Designing a minibinder against a DUF1266 domain-containing protein

The target is a DUF1266 domain-containing protein from the Terrabacteria group, possibly one domain of a larger chain. Its site spans helices and loops, mixing nonpolar and charged side chains.

Target sequence: MSSKQATLDPTDLWGLALGAVLFEMNGYDAANNYEIEPTEENLEAIRRSLKRGWGIESTEDLMDNLRWLQEEGHRTSFYEMRSFLSTLSMADQSAFLETLPKNTEKHMQYILVKAYMHKLPLAGIAAWDFGRYVDLCRMGAFVGYISEETSWELIRKVAVVAQESYSGWLEYGISYVAGRQFWLGTISEEKAKQHTDYVRSLVLNKDSLWRRLDWNLKLVDEEEAEEAAEAEEVEAEAVETVVVEKEELEAEAMETVVAETVEVQTEAVESEIAQAEPAEVTAKDAETEHIEVATEEAETETRQK

Starting binder, 68 residues: MRRRFRFSSRNFSPKELEAAKKAKEKAHELIEEADIDEDAKEYLRDYVDSRDPDRIFIFYWFLEKILN

Backbone model:
């Protein structure tokens, strides 16, 4: 029983919208809040996708994966690579990349991190983890691993973190696409354009959830904010370290742009990505509409969290 | 309550403010030249105008990613 979404309040819609790129890619309709008709065919398709992509066959499996996305996700690998590159001069970063075996996932990931580390906020590619978190909540509720109520409660929690991590839907959307590229471990011009086009549509189409919802919507009242602050104290030690690093990176980027025009900076990012030659373009194209969310390597049926 | 980015975003030099103004002007030029309807342009104008100086340089890059 997963249907009654026609009357979602703005807070739930805001959290749902964090999954919008993925939901659009999977062909779900924003007009009914990405609701999936609960036919036997759809239930089986979603169960299969959760199992193949995430190893999810139970409530416990779902909660384990949600915890991994909440506590770790792919963003932590991105943060570690960014932290390492930040210890190097620009010349030493380029030299380091040349030491990596060409056409490997690690090499492509470092190229991506170098290209994005001064363009994304400190949260980096966390949008990828947040969007997948929302997707798992909705799919898990659809197949009955958690209740609709639990799903929305979990989504509200991640929504607060996402709102604190980014400054707007466009920033969130580009960070989500970057995260997907990082997960793929390759740069496909076709797939990059395809996913950027979803972000473009969500930002520019007045009927999309991103156009209907102000990024700065108030998500919690004072009591909920106090509970979130307690949980955040544990994360705040890690976030304070990341925030200090972000402020330093932003100051450096600001100084660089003051010395040069914005146009020069744009060329550097695209040039680095284009030089990465996506040798594995076809390796990830076999992802099904939903399975892309559920796996790090897309086709592996043996993929575990 | 929420921690703001006080260290890097509060005190900009005159050069930084002038560069941010130029970046914002370029973002507006990109928006006006884009082949998108007026409703979308209005949305993007408001988005650009609400960006702090330290975000406008990054935001211009985002605009190019989606408008080109």
């Amino acid at each position: 029983m997963s249907s009654k979404q026609a009357t979602l309040d703005p807070t739930d819609l805001w959290g749902l919208a964090l999954g919008a790129v993925l939901f659009e890619m999977n062909g779900y309709d924003a007009a009914n809040n990405y609701e999936i008709e609960p036919t036997e065919e759809n239930l089986e398709a979603i169960r299969r996708s959760l199992k193949r992509g995430w190893g999810i066959e139970s409530t416990e499996d779902l909660m384990d994966n949600l915890r991994w996305l909440q506590e770790e996700g792919h963003r932590t690998s991105f943060y570690e690579m960014r932290s390492f590159l930040s210890t190097l001069s620009m010349a030493d970063q380029s030299a380091f990349l040349e030491t990596l075996p060409k056409n490997t996932e690690k090499h492509m990931q470092y190229i991506l991190v170098k290209a994005y580390m001064h363009k994304l906020p400190l949260a980096g590619i966390a949008a990828w983890d947040f969007g997948r978190y929302v997707d798992l909540c909705r799919m898990g509720a659809f197949v009955g691993y958690i209740s609709e109520e639990t799903s929305w409660e979990l989504i509200r929690k991640v929504a607060v973190v996402a709102q604190e991590s980014y400054s707007g839907w466009l920033e969130y959307g580009i960070s989500y696409v970057a995260g997907r590229q990082f997960w793929l471990g390759t740069i496909s011009e076709e797939k990059a354009k395809q996913h950027t086009d979803y972000v473009r549509s969500l930002v520019l189409n007045k009927d999309s959830l991103w156009r209907r919802l102000d990024w700065n919507l108030k998500l919690v009242d004072e009591e909920e904010a106090e509970e979130a602050a307690e949980a955040e104290e544990v994360e705040a030690e890690a976030v304070e370290t990341v925030v200090v690093e972000k402020e330093e990176l932003e100051a450096e980027a600001m100084e660089t742009v003051v010395a040069e025009t914005v146009e020069v900076q744009t060329e550097a990012v695209e040039s680095e990505i284009a030089q990465a030659e996506p040798a594995e373009v076809t390796a990830k194209d076999a992802e099904t509409e939903h399975i892309e969310v559920a796996t790090e390597e897309a086709e592996t049926e043996t993929r575990q969290k | 309550m929420r921690r703001r980015f006080r260290f890097s975003s509060r005190n900009f030099s005159p050069k930084e403010l002038e560069a941010a103004k130029k970046a914002k002007e370029k973002a507006h030029e990109l928006i006006e030249e884009a082949d998108i309807d007026e409703d979308a342009k209005e949305y993007l104008r408001d988005y650009v105008d609400s960006r702090d100086p330290d975000r406008i340089f990054i935001f211009y890059w985002f605009l190019e990613k989606i408008l080109n």

At the start, the binder's second helix lies against target Leu170, Leu204 and Arg211, while its third helix meets target Tyr116, Lys119, Leu120, Leu170, Glu171 and Ile174. All structures and binding effects described here are computed, and none has been measured. Each design modifies the running best, initially the starting binder.

Design 1. What follows from changing binder Lys26 to Asp, Ala40 to Met and Leu67 to Met? Prediction: Predicted affinity decreases sharply, and the starting binder stays. Beforehand, Ala40 rests on target Leu204, Leu67 grazes target Arg200 and Leu204, and Lys26 has no stable partner. The altered binder cannot be placed reliably, so there are no new contacts to explain the loss.

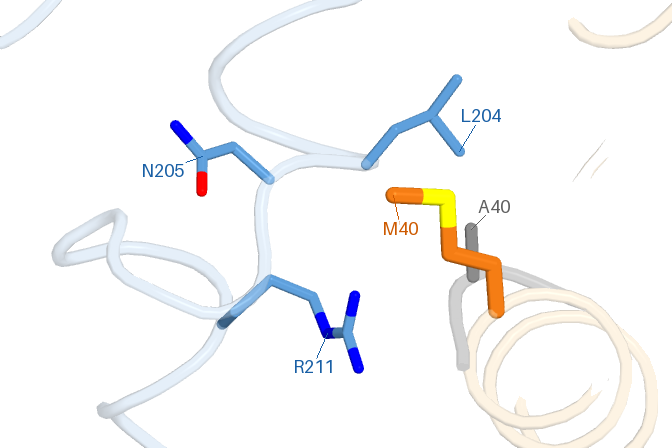
Binder Ala40 to Met near target Leu204, Asn205 and Arg211, with the old side chain gray, the new one orange and target residues blue. In every panel, a dashed line is a polar contact in that particular model; the description keeps to bonds found in a majority of the models.

Design 2. How does the binder fare with Phe62 to Ala, in its third helix? Prediction: It is expected to be a stronger binder and becomes the running best. The phenyl ring touches target Leu120, Leu170, Glu171 and Ile174, whereas alanine keeps only Leu170 and Ile174. The binder shifts, and its Tyr47 gains hydrogen bonds to the backbone of target Trp169 and Leu170. Removing bulk probably lets the helices settle more favorably.

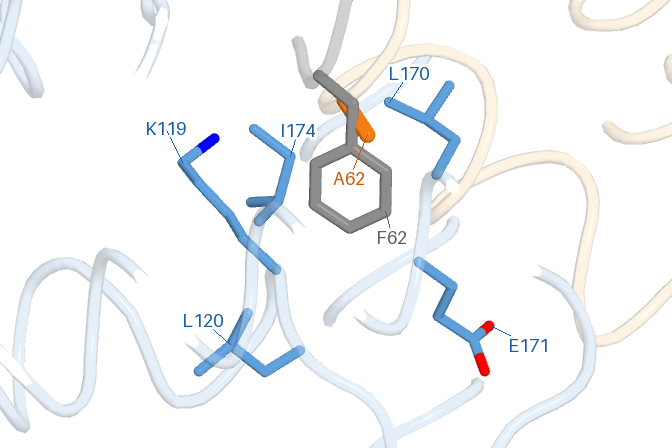
Binder Phe62 to Ala among target Leu120, Leu170, Glu171 and Ile174.

Design 3. What is the effect of binder Lys26 to Arg, Tyr43 to Ile and Tyr60 to Lys? Prediction: A much weaker binder is expected, so none is kept. Positions 26 and 60 have no lasting target contact before or after. Ile43 still meets target Arg211, but binder Asp39 loses its salt bridge to that arginine, and binder Ala40 leaves target Leu204. Tyrosine's flat ring may support the arginine better than a branched chain does.

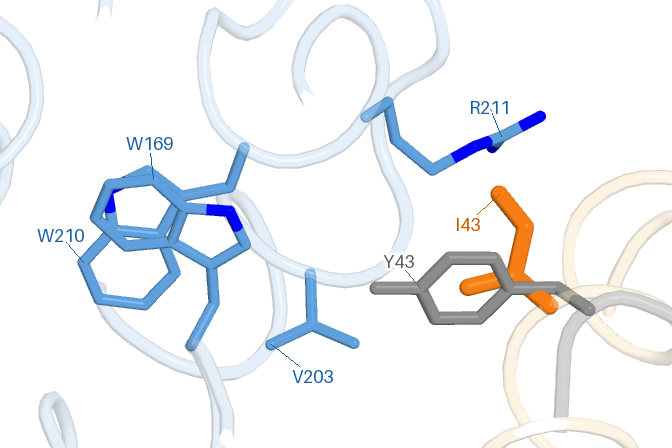
Binder Tyr43 to Ile beside target Val203, Trp210 and Arg211.

Design 4. What happens with binder Tyr47 to Phe, Arg55 to Ile and Ala62 to Leu? Prediction: Predicted affinity decreases greatly, and the running best stands. Lacking the hydroxyl, Phe47 loses the hydrogen bonds to the target backbone and only brushes target Gly168. Ile55 gives up arginine's hydrogen bond to target Ser167 and salt bridge to Glu171, while Leu62 adds contact with that glutamate. Lost polar bonds and restored bulk could both contribute.

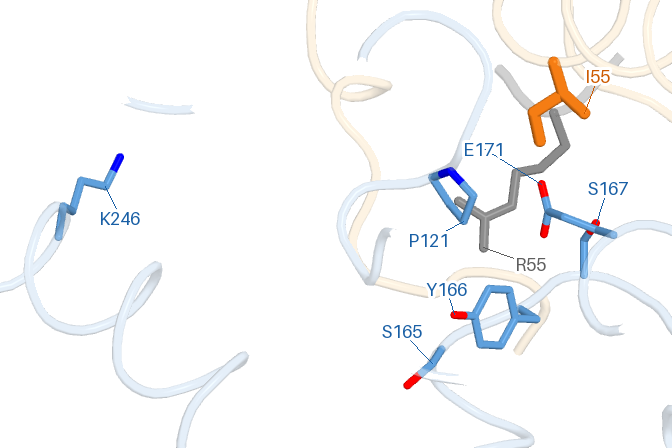
Binder Arg55 to Ile near target Ser167, Glu171 and Lys246.

Design 5. What does binder Glu64 to Leu do in the third helix? Prediction: Predicted affinity is essentially unchanged, and Glu64 stays. The glutamate has no regular partner, and leucine only skims target Glu272, a poor match for a nonpolar group. Binder Glu16 and Phe57 lose touch with target Met254 at no evident cost.

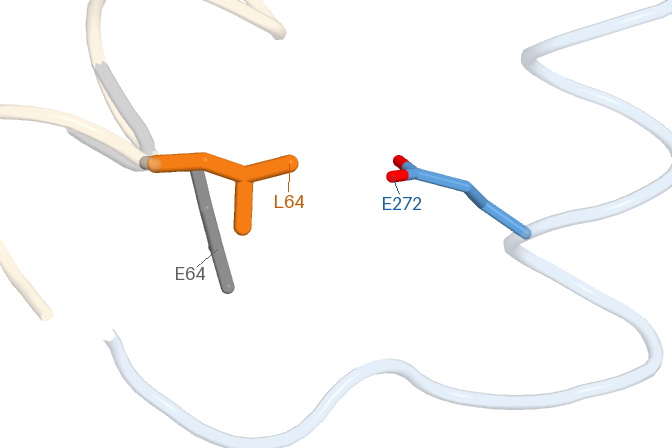
Binder Glu64 to Leu near target Glu272, with the old binder overlaid on the new pose.

Design 6. Where do binder Ser13 to Thr, Ile58 to Ala and Trp61 to Phe lead? Prediction: Predicted affinity increases, and all three are carried forward. Ile58 touches target Lys119, Leu120, Pro121 and Glu171, while alanine keeps just Pro121. Phe61 retains tryptophan's contacts with target Tyr116, Lys119 and Ile174 and adds Leu120. Loop position 13 remains unengaged. Target Glu171 now pairs with binder Arg51 instead of Arg55 and hydrogen-bonds to binder Tyr47. Smaller side chains may permit this rearrangement, though no replacement can be credited alone.

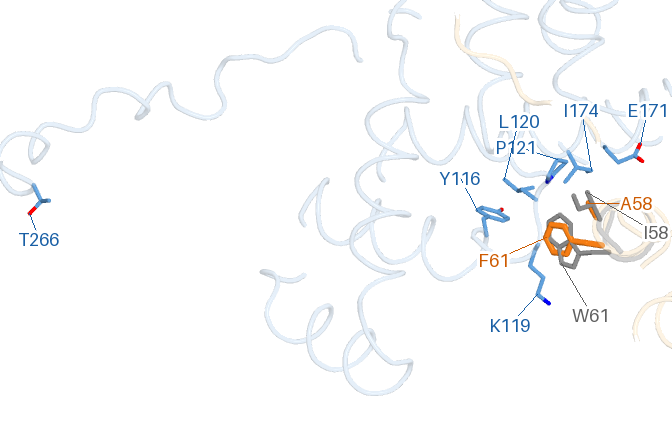
Binder Trp61 to Phe and Ile58 to Ala with target Tyr116, Lys119, Leu120, Pro121 and Ile174.

Design 7. How does binder Ala40 to Lys, in the second helix, compare? Prediction: This is expected to be a weaker binder, so alanine remains. Either side chain touches target Leu204, but with lysine, binder Ile36 leaves that leucine and binder Asp39 loses its salt bridge to target Arg211. A long, positive side chain seems to unsettle its neighbors, and length might also matter for the earlier methionine.

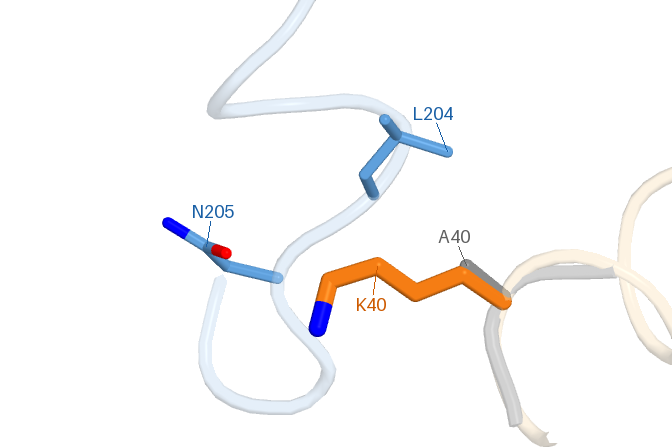
Binder Ala40 to Lys beside target Leu204 and Asn205, with the old binder overlaid on the new pose.

Design 8. What comes of binder Phe5 to Ile, Ala58 to Val and Phe59 to Ile? Prediction: Modelled affinity holds about level, and none is adopted. Loop residue 5 trades target Tyr79, Ala123 and Ser165 for Leu122 and Met254. Val58 adds target Leu120 and Glu171, while Ile59 loses target Leu170 and binder Arg51 loses its salt bridge. The gains and losses may cancel.

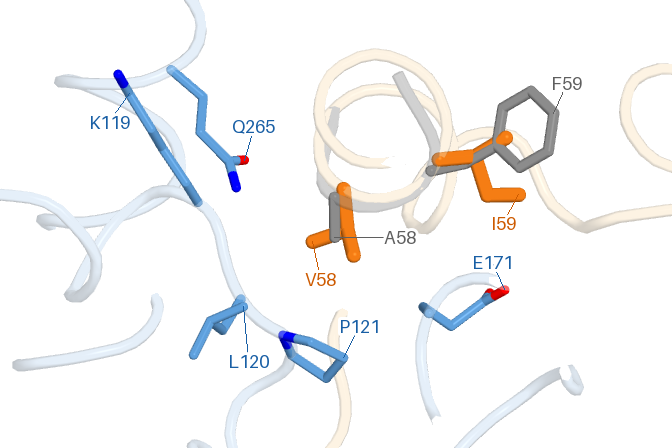
Binder Ala58 to Val and Phe59 to Ile near target Leu120, Pro121 and Glu171, with the old binder overlaid on the new pose.

Design 9. What results from binder Ile36 to Lys, Phe61 to Trp and Ile66 to Leu? Prediction: There is a large decrease in predicted affinity, and the set is dropped. Lys36 still touches target Leu204 but brings positive charge near target Arg200. Trp61 exchanges target Leu120 for Val269, and Leu66 adds target Leu204 to isoleucine's contacts. Binder Tyr47 also loses its hydrogen bonds to target Trp169 and Glu171. Repulsion and these lost bonds are both plausible causes.

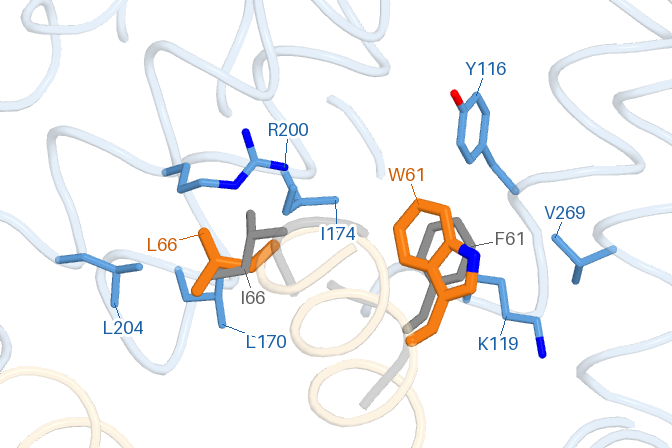
Binder Ile66 to Leu and Phe61 to Trp with target Tyr116, Leu170, Arg200 and Leu204, with the old binder overlaid on the new pose.

Design 10. How do binder Arg45 to Asp, Arg55 to Gln and Lys65 to Leu play out? Prediction: A stronger binder is expected, and it becomes the running best. Position 45 stays free of steady contact, position 55 still lies against target Ser167, and position 65 against target Ile174. Binder Ala58 gains target Leu120. Leucine may suit the nonpolar Ile174 better than lysine does, but such similar contacts do not reveal which replacement helps.

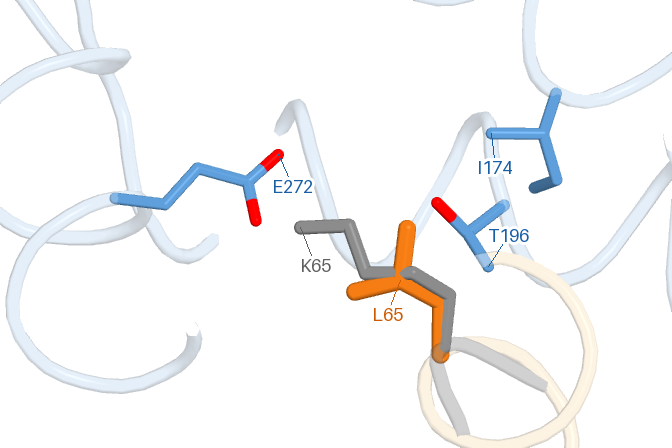
Binder Lys65 to Leu near target Ile174, Thr196 and Glu272, with the old binder overlaid on the new pose.

Design 11. What follows from binder Glu32 to His, in the first helix? Prediction: Predicted affinity stays about the same, and Glu32 is retained. Neither side chain engages the target consistently, which probably explains why removing the charge matters little.

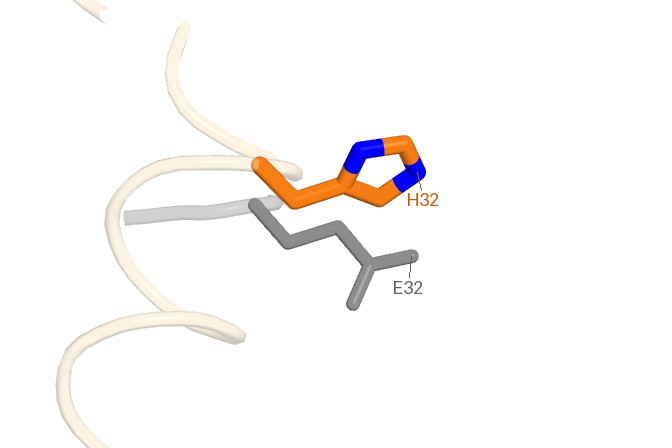
Binder Glu32 to His, with no target residue close enough to draw.

Design 12. What is the effect of binder Phe5 to His, Arg6 to Glu and Tyr43 to Gln? Prediction: The design is expected to be a far weaker binder and is set aside. Loop positions 5 and 6 lack stable partners in the running best, and only His5 gains a glancing contact, with target Glu164. Gln43 hydrogen-bonds to target Arg211 in place of tyrosine's packing. Meanwhile, binder Asp39, Leu44 and Tyr47 lose their links to target Arg211, Leu204 and Trp169, respectively. As in design 3, losing the ring may disturb the second helix.

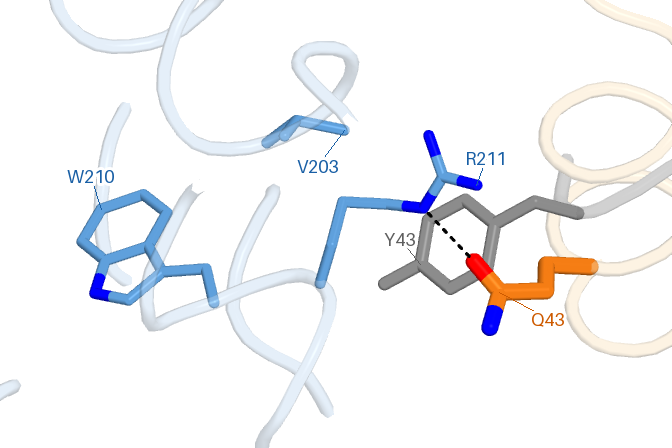
Binder Tyr43 to Gln beside target Val203, Trp210 and Arg211.

Design 13. How does the binder fare with Glu18 to Ala, in its first helix? Prediction: No clear change in affinity is predicted, so Glu18 stays. Neither residue holds a target contact. Binder Met1 and Phe5 pick up packing as the pose shifts, without apparent benefit.

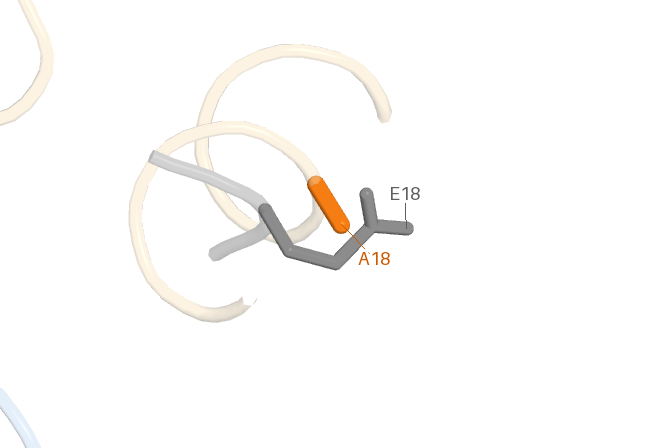
Binder Glu18 to Ala, with no target residue close enough to draw.

Design 14. What happens with binder Arg4 to Lys, Phe5 to Lys and Phe57 to His? Prediction: Computed affinity is much the same, and the running best stands. Loop residue 4 gains a salt bridge to target Glu164, residue 5 remains unpartnered, and His57 loses phenylalanine's packing against target Val258 and Val262. These changes may offset each other, or each may matter little.

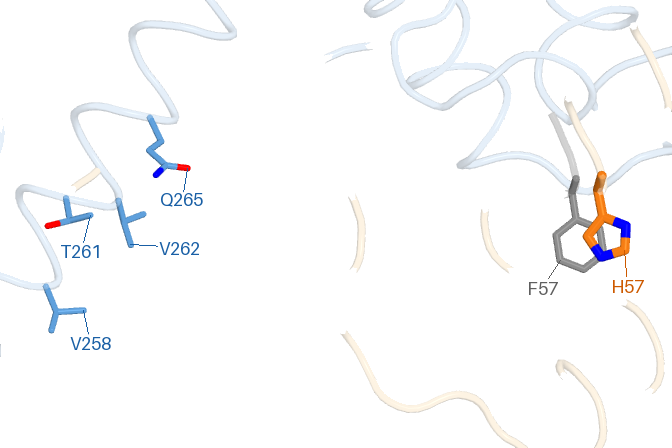
Binder Phe57 to His near target Val258, Thr261, Val262 and Gln265.

The overall best is design 10, expected to be a far stronger binder than the start. It carries Ser13 to Thr, Arg45 to Asp, Arg55 to Gln, Ile58 to Ala, Trp61 to Phe, Phe62 to Ala and Lys65 to Leu.

Final sequence: MRRRFRFSSRNFTPKELEAAKKAKEKAHELIEEADIDEDAKEYLDDYVDSRDPDQIFAFYFALELILN

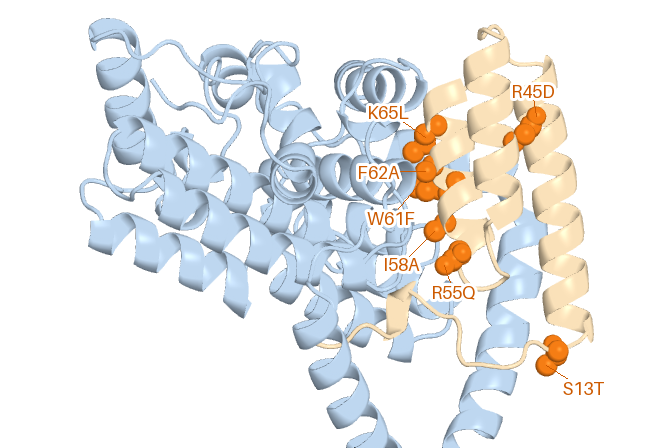
The whole final complex, with the target pale blue, the binder pale orange and side chains that differ from the start as orange spheres.

Against this target, the predictions favor a nonpolar third-helix face without excess bulk. The clearest evidence is for alanine at binder position 62, over target Leu170 and Ile174. Binder Ala58 by target Pro121, Phe61 by target Tyr116 and Leu120, and Leu65 by target Ile174 are favored only as parts of combinations. Binder Ile66 extends this face to target Val199 and Val203.

In and around the second helix, the predictions favor binder Tyr47 for hydrogen bonds to the target backbone, Arg51 opposite target Glu171, Asp39 and aromatic Tyr43 at target Arg211, and nonpolar Ile36 and Leu44 at target Leu204, with a small residue at position 40. They disfavor lysine at 40 and phenylalanine at 62. Less certainly, since the replacements come in groups, they disfavor positive charge at 36 and loss of either Tyr43 or Tyr47. The replacements tried at binder positions 18, 32 and 64 offer no predicted gain.